# Design review: a minibinder against a MarR family regulator

The target is a MarR family winged helix-turn-helix transcriptional regulator from Actinomycetota, and the binder is a helical miniprotein of 73 residues.

Target sequence: MCYRTANVLGALGIALTDAQNAVLGASSGLAPTDAAALNAVAVAPGCSIGAMQVALGITQPGTVRAVDRLAGAGLVERRAGMDGRTVSLHLTSAGQELWQRQADARLDWLRQTIERLPAAERADVERVVSALLTAVTGDEESAERICRLCDEYRCPQDRCPVTLAIGPGS

Starting design: SFFFLKKLVRMKKDEKLMEVLEKDQEEIIKSENKEEVKEKKLEEIKKEFPDLSDKTIDLAEKLLQKTVEDHKQ

The two are predicted to dock like this:
């Protein structure tokens, strides 16, 4: 197969990652890890730090620091159980507003980028991107990491190539 | 894989079930006997949503069980 095509695919990956990070920074003021942590709480209110760690694909201390920064900025709150030790993560009102801004800005940029293509080629994007995502999604944890910035309220999970690549267990 | 289980439950497109599961997660997190609360909440789900498929019930149980495991002392 053609090495040029592989090189170009890799370059696209870098370009899309850098552009999303720039849009998140401009819209929310958050570094990439913190933007992903905010998104995690938005799509899974009540999640634990341990669950977030797996979804982000970073260390436990790195996850705790991200939560500390979000809490210190008034975006996320920790709720304890009756014993005072259990942590459940929830967005504040400010966190909800900021999350909406970053999710909208990211999707707006991606949508506008697709719209620069001729209309006939836009269906090809959906088909090829879905096929590539199916090919690179290896397990549940990789699926969580791939989707760590996705607005899962607007992404139908019954048509998500990442979710479908793994599927429900029997 | 807590987040992946959430993706699978979202596939069912049942907003009431999602809301109930989030409440039940909070009850489990708060409780001392998390396994017992999980079983009670699962039975209440079956009663409140009698038309759920076996696969959806299984997903709900897996999500609640993951909540138990993630919040053990």
């Amino acid at each position: 197969m053609c090495y040029r095509t592989a090189n170009v695919l890799g370059a696209l990956g870098i370009a899309l990652t850098d552009a999303q990070n720039a849009v998140l920074g401009a819209s929310s003021g958050l570094a990439p890890t913190d933007a992903a942590a905010l998104n995690a709480v938005a799509v899974a209110p009540g999640c634990s730090i341990g669950a977030m760690q797996v979804a982000l694909g970073i260390t436990q201390p790195g996850t705790v620091r991200a939560v500390d920064r979000l809490a210190g900025a008034g975006l996320v709150e920790r709720r304890a159980g009756m014993d005072g030790r259990t942590v459940s993560l929830h967005l504040t009102s400010a966190g909800q507003e900021l999350w909406q801004r970053q999710a909208d800005a990211r999707l707006d940029w991606l949508r506008q980028t697709i719209e620069r293509l001729p209309a006939a080629e836009r269906a090809d994007v959906e088909r090829v991107v879905s096929a590539l995502l199916t090919a690179v999604t290896g397990d549940e944890e990789s699926a969580e990491r791939i989707c760590r910035l996705c607005d899962e309220y607007r992404c139908p999970q019954d048509r998500c190539p990442v979710t479908l690549a793994i599927g429900p267990g029997s | 894989s807590f987040f992946f289980l959430k993706k699978l439950v979202r596939m069912k497109k049942d907003e009431k079930l999602m809301e109930v599961l989030e409440k039940d997660q909070e009850e489990i997190i708060k409780s001392e006997n998390k396994e017992e609360v999980k079983e009670k909440k699962l039975e209440e789900i079956k009663k409140e949503f009698p038309d759920l498929s076996d696969k959806t019930i299984d997903l709900a149980e897996k999500l609640l069980q993951k909540t138990v495991e993630d919040h053990k002392q």

All structures and outcomes here are computed predictions, untested by experiment.

## How the starting design sits

The binder's first helix makes most of the contacts. Its Phe2 and Phe3 lie on a mostly nonpolar target patch around Ala44, Cys47 and Ala51, while its Phe4 reaches target Ala143, Thr163 and Ile166. Farther along, binder Lys7 and Arg10 form salt bridges with target Glu152, and binder Lys13 pairs with target Asp158. Binder Ile29 in helix 2 and His71 in helix 4 meet a target strand around Val87 and Ser88.

Each step mutates the current lead, meaning the best binder so far.

## Helix 1 and its partners

Step 1. The binder bearing Met11Ala is predicted to fall far short of the starting design. The methionine rests against target Gln157, Asp158 and Thr163, and with alanine the model finds no dependable binding position. The starting interface may need the surface that this long side chain covers.

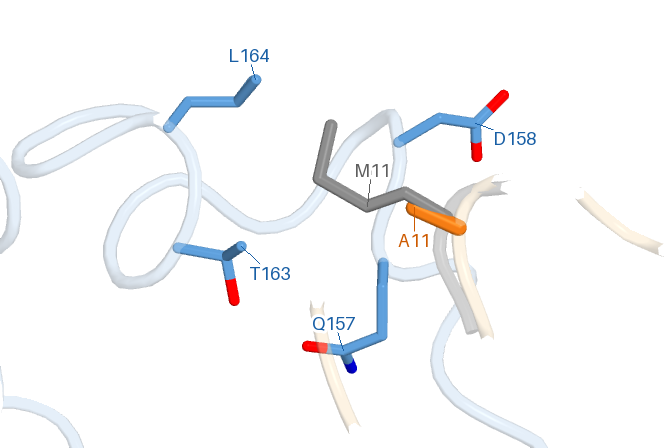
Met11Ala laid onto the earlier pose, with the old side chain gray, the new one orange, and target Gln157, Asp158, Thr163 and Leu164 blue. The close-ups each come from a single predicted structure, whose polar contacts are dashed; the text goes by what most predictions agree on, which may be fewer bonds.

Step 2. The expected effect of Ser1Tyr/Phe3Ser/Phe4Arg/Gln73Arg is much weaker binding. In the lead, binder Ser1 touches target Glu140, both phenylalanines lie against target helices, and binder Gln73 has no stable partner. The variant cannot be placed reliably. Exchanging two well-packed rings for polar side chains is the likeliest cause, though no mutation is tested alone.

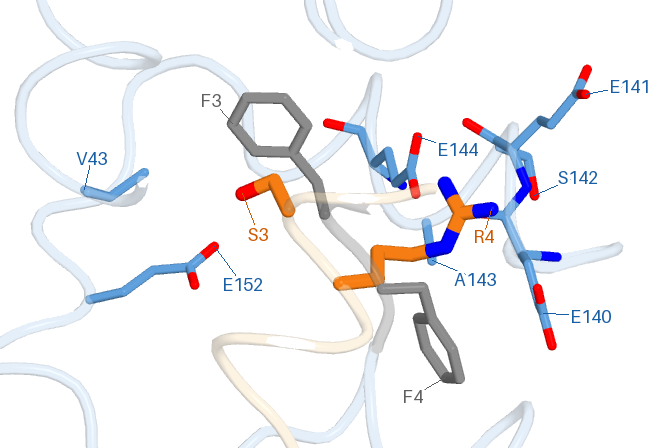
Phe3Ser and Phe4Arg laid onto the earlier pose, near target Val43, Glu140, Ala143 and Glu144.

Step 3. Phe3Leu/Lys13Arg/Glu22Ser/Glu26Ala on the binder: predicted binding is sharply down, and the docking becomes uncertain. Leucine is hydrophobic but may not fill the ring's space among target Ala40, Val43 and Ala55. Arginine preserves the charge facing target Asp158, while the two replaced glutamates had touched target Pro45 and grazed target His90. Any of these changes could contribute.

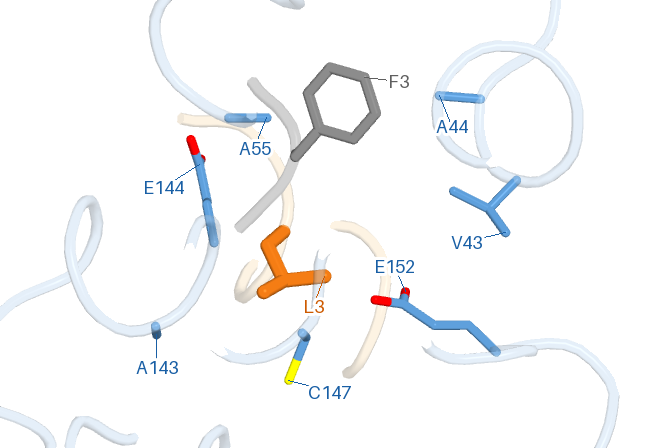
Phe3Leu laid onto the earlier pose, among target Val43, Ala44, Ala55 and Glu144.

Step 4. In the presence of Lys7Ser, modelled binding appears greatly diminished. The lysine runs along target Cys147 and Gln157 and pairs with target Glu152. Serine has neither that reach nor the charge, which may explain why no convincing complex emerges.

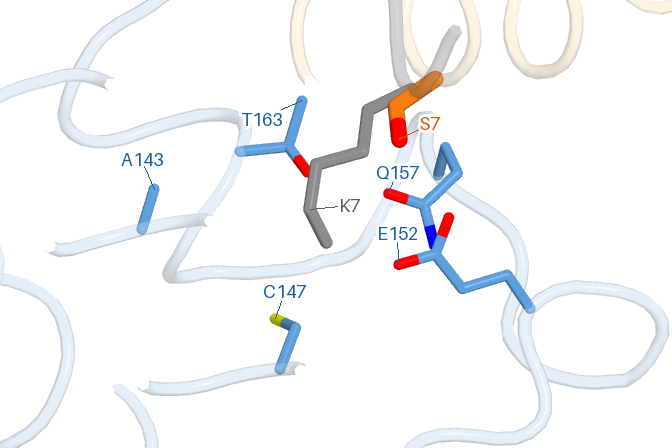
Lys7Ser laid onto the earlier pose, facing target Cys147, Glu152 and Gln157.

Step 5. The binder bearing Lys7Arg underperforms the current lead in the prediction, though less severely than the serine variant. Arginine could in principle keep the salt bridge to target Glu152, yet the binder's placement is again unresolved. Charge alone seems insufficient, and the slimmer lysine may fit better.

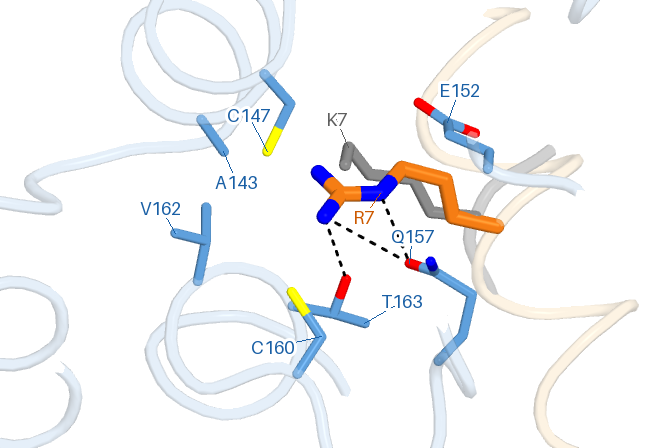
Lys7Arg with target Cys147, Glu152, Gln157 and Thr163.

## The target strand and the edges of the site

Step 6. The expected effect of Lys13Gly/Lys23Glu/Ile29Val/His71Tyr is far weaker binding, with no trustworthy arrangement to inspect. Glycine cannot form the salt bridge to target Asp158, valine shortens the side chain on target Ser88, and tyrosine enlarges the ring beside target Ser48 and Thr86. Binder Lys23 has no lasting contact to lose. The effects cannot be separated, and the starting design remains the lead.

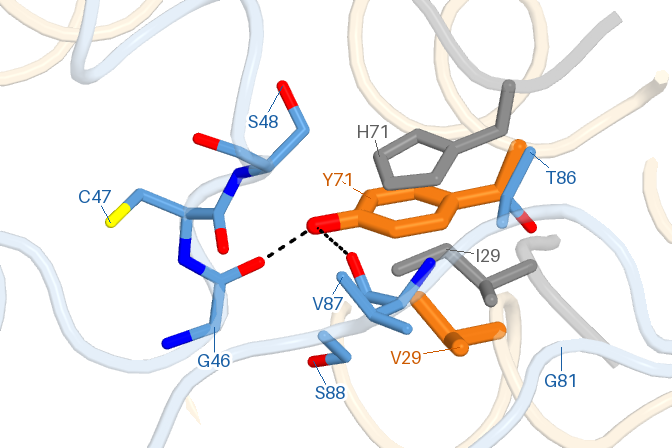
His71Tyr and Ile29Val near target Ser48, Thr86, Val87 and Ser88.

Step 7. His71Phe on the binder: predicted binding is sharply up. Histidine touches target Ser48 and Thr86 and hydrogen-bonds to the backbone of target Val87. Phenylalanine gives up that bond but lies against all three residues and target Ser88, suggesting that broad contact with the strand is worth more. Target Met82 also gains a backbone hydrogen bond with binder Ile29 and a contact with binder Glu32. This variant becomes the current lead.

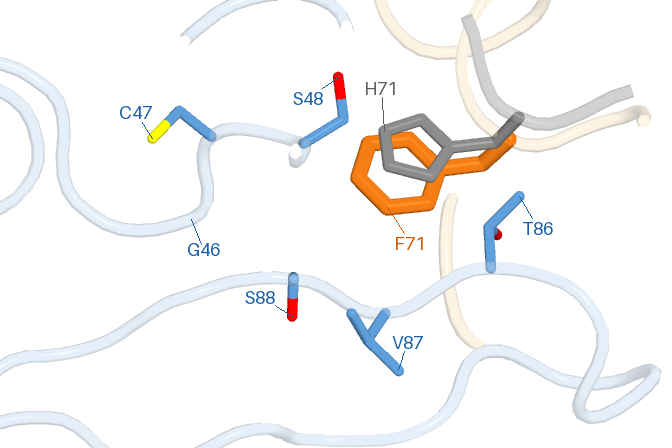
His71Phe beside target Ser48, Thr86, Val87 and Ser88.

Step 8. In the presence of Leu8Gln/Met11Ala/Lys12Val/Gln25His, modelled binding appears enhanced, and all four mutations are carried forward. Binder His25 meets target Gly46 and hydrogen-bonds to its backbone, where glutamine had no regular partner. Binder Gln8 only brushes target Gly167 and Pro168, the new alanine keeps target Gln157 and Asp158 but loses Thr163, and the valine stays off the interface. Elsewhere, binder Lys7 trades packing against target Gln157 for a hydrogen bond, and binder Glu26 settles against target His90.

Met11Ala, so costly alone in step 1, is tolerated here. The added contacts from binder Phe71 or His25 may compensate for it, but this step cannot assign credit.

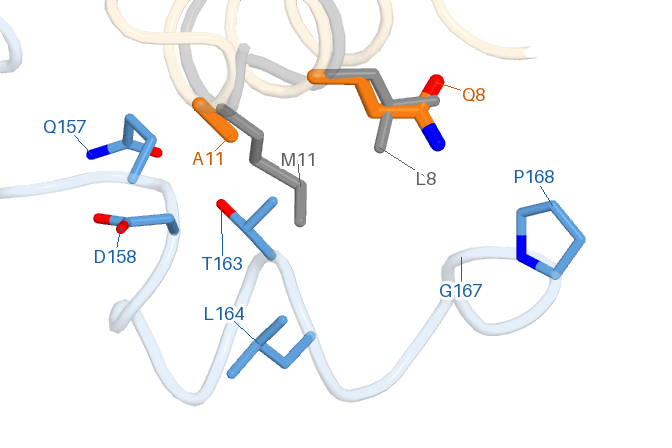
Met11Ala and Leu8Gln with target Gln157, Asp158, Gly167 and Pro168.

## Along helix 4

Step 9. The binder bearing Thr67Ile is predicted to perform like the current lead and is not adopted. Neither side chain holds a target contact. Binder Glu26 loses its hydrogen bond and packing with target His90, which suggests that this pairing contributes little.

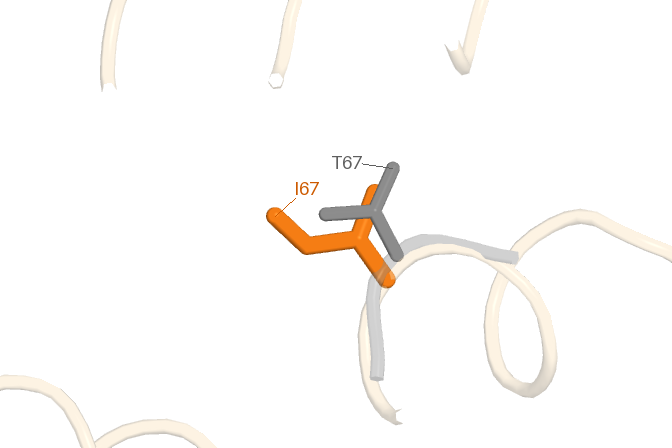
Thr67Ile, with no target residue close enough to draw.

Step 10. Asp58Lys is expected to make binding neither stronger nor weaker. The position stays clear of the target with either charge, which probably explains the indifference. The lead keeps its aspartate.

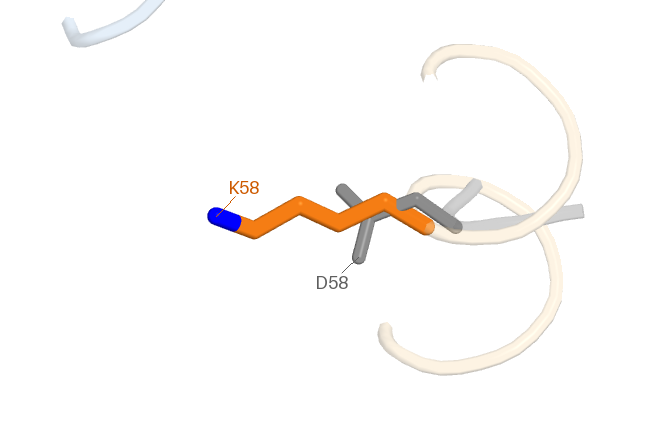
Asp58Lys, with no target residue in range.

## Helices 1 and 2 and the adjoining loops

Step 11. Phe2His/Lys13Arg/Lys30Arg/Ser31Thr on the binder: computed binding is far below the current lead, and no well-defined complex results. The more polar histidine may suit target Ala44, Cys47 and Ala51 poorly. Binder Lys30 and Ser31 only skim target Met82. Lys13Arg, opposite target Asp158, also occurs in step 3 and cannot be cleared of blame.

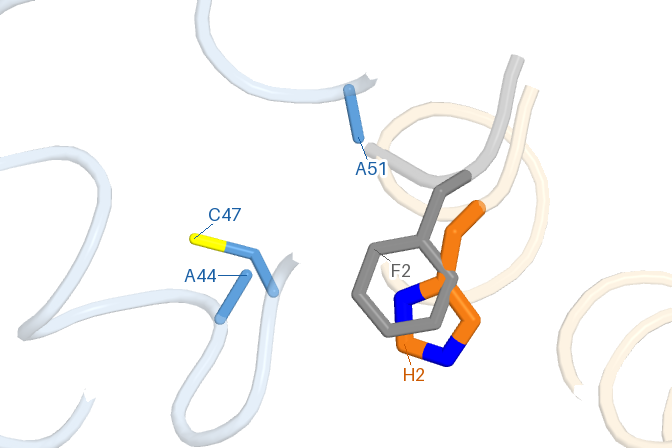
Phe2His laid onto the earlier pose, beside target Ala44, Cys47 and Ala51.

Step 12. In the presence of Lys7Asn, predicted binding appears diminished. Asparagine hydrogen-bonds to target Glu152 but lacks the lysine's salt bridge and its contact with target Cys147. Binder Arg10 also loses its salt bridge to the same glutamate. A neutral hydrogen bond seems a poor substitute for this charged network.

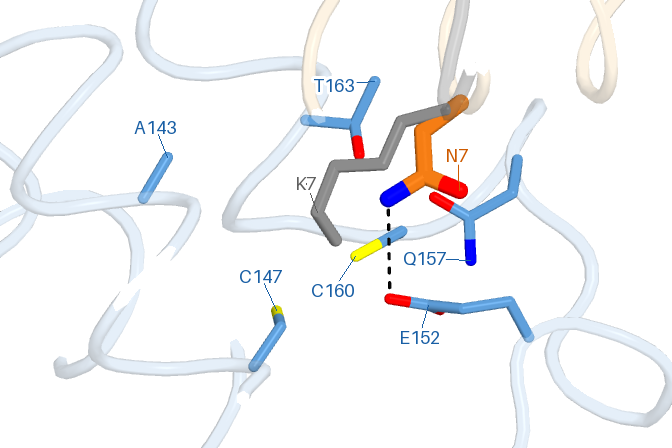
Lys7Asn facing target Cys147, Glu152 and Gln157.

Step 13. The binder bearing Ile29Pro/Lys34Trp/Lys55Arg/Gln73Asn is predicted to trail the current lead by a wide margin. Asparagine loses the contacts that binder Gln73 now makes with target Asp83 and Arg85, proline only grazes target Met82, and neither the tryptophan nor the new arginine engages the target. Contacts with target Ala44, Gly46 and His90 are also lost, although binder Lys7 gains a hydrogen bond to target Thr163. Proline may distort helix 2, but its effect is not isolated.

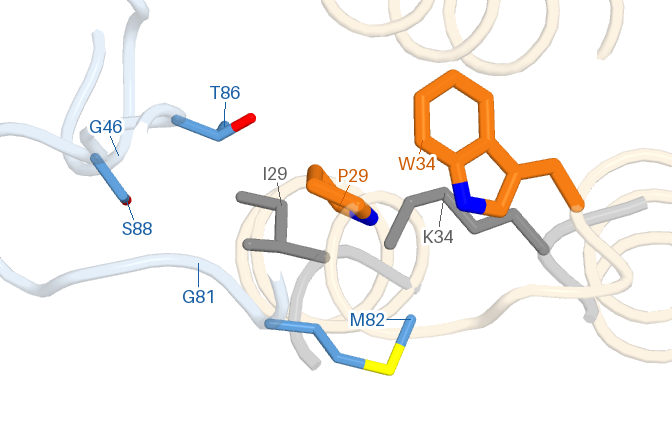
Ile29Pro and Lys34Trp with target Gly46, Gly81, Met82 and Ser88.

Step 14. The expected effect of Lys7Arg/Glu22Asp/His25Phe/Glu26Phe is much weaker binding. Arginine keeps the salt bridge to target Glu152, with a hydrogen bond to the backbone of target Ala143 replacing the one to Gln157. In helix 2, the shorter Asp22 loses target Pro45, and binder Phe25 loses target Gly46. Binder Phe26 lies against target Gly46 and His90 but lacks the glutamate's hydrogen bond. Both a looser helix 2 and the arginine, unfavorable alone in step 5, are plausible causes.

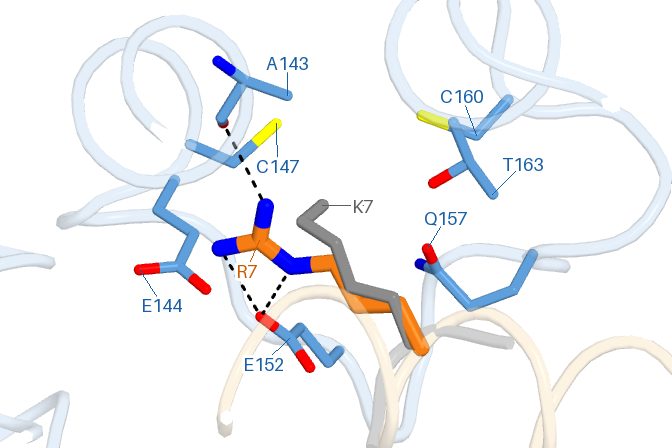
Lys7Arg among target Ala143, Cys147, Glu152 and Gln157.

Step 15. Asp24Ala on the binder: predicted binding is flat, and the lead is unchanged. Neither residue has a persistent target partner. Binder Glu26 again loses its packing against target His90 at no evident cost.

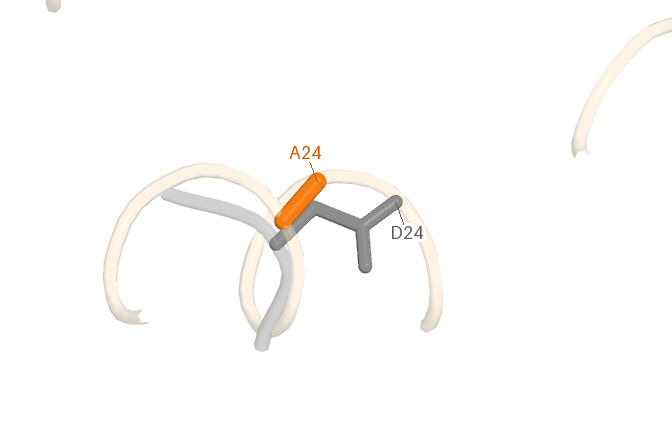
Asp24Ala, with no target residue near enough to show.

Step 16. In the presence of Val20Ala, modelled binding appears unaffected. Both side chains sit outside the interface, so trimming the valine removes no target contact. The mutation is not kept.

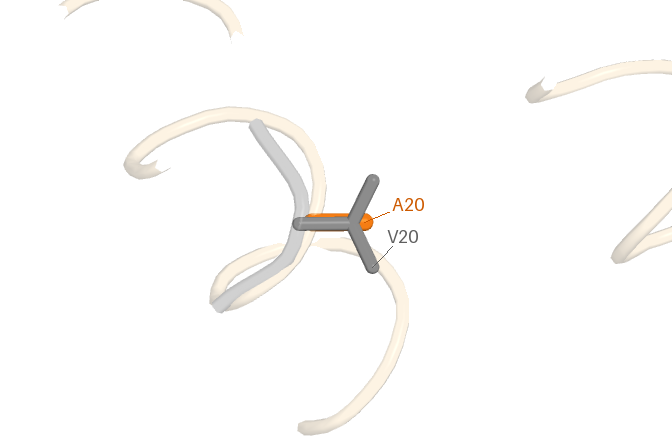
Val20Ala, with no neighboring target residue to draw.

## The whole interface

The best design is the lead from step 8, carrying Leu8Gln/Met11Ala/Lys12Val/Gln25His/His71Phe. Its interface is modelled with confidence, and its predicted binding is far better than that of the starting design.

Final design: SFFFLKKQVRAVKDEKLMEVLEKDHEEIIKSENKEEVKEKKLEEIKKEFPDLSDKTIDLAEKLLQKTVEDFKQ

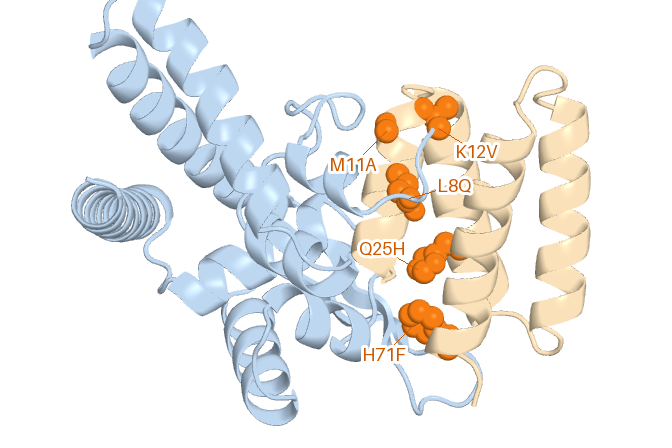
The final complex, with the target pale blue, the binder pale orange and the side chains that differ from the start as orange spheres.

## What this target wants from a binder

The predictions favor a first helix with phenylalanines at positions 2, 3 and 4 to cover the target's alanine-rich helical surface, although these are only ever changed alongside other mutations. They also favor positive side chains opposite target Glu152 and Asp158, supplied by binder Lys7, Arg10 and Lys13. The evidence is firmest at position 7, where lysine beats serine, asparagine and arginine. Binder Arg10 is never varied.

On the target strand, phenylalanine at binder position 71 gives the clearest predicted gain. In helix 2, the favored design has Glu22 reaching target Pro45 and binder His25 hydrogen-bonding to the backbone of target Gly46, though neither is tested alone.

The predictions argue against polar replacements for the helix 1 rings and against shortening binder Met11 without added support elsewhere. More tentatively, they argue against proline in helix 2. The mutations tried at binder positions 20, 24, 58 and 67, all outside the interface, leave predicted binding about the same.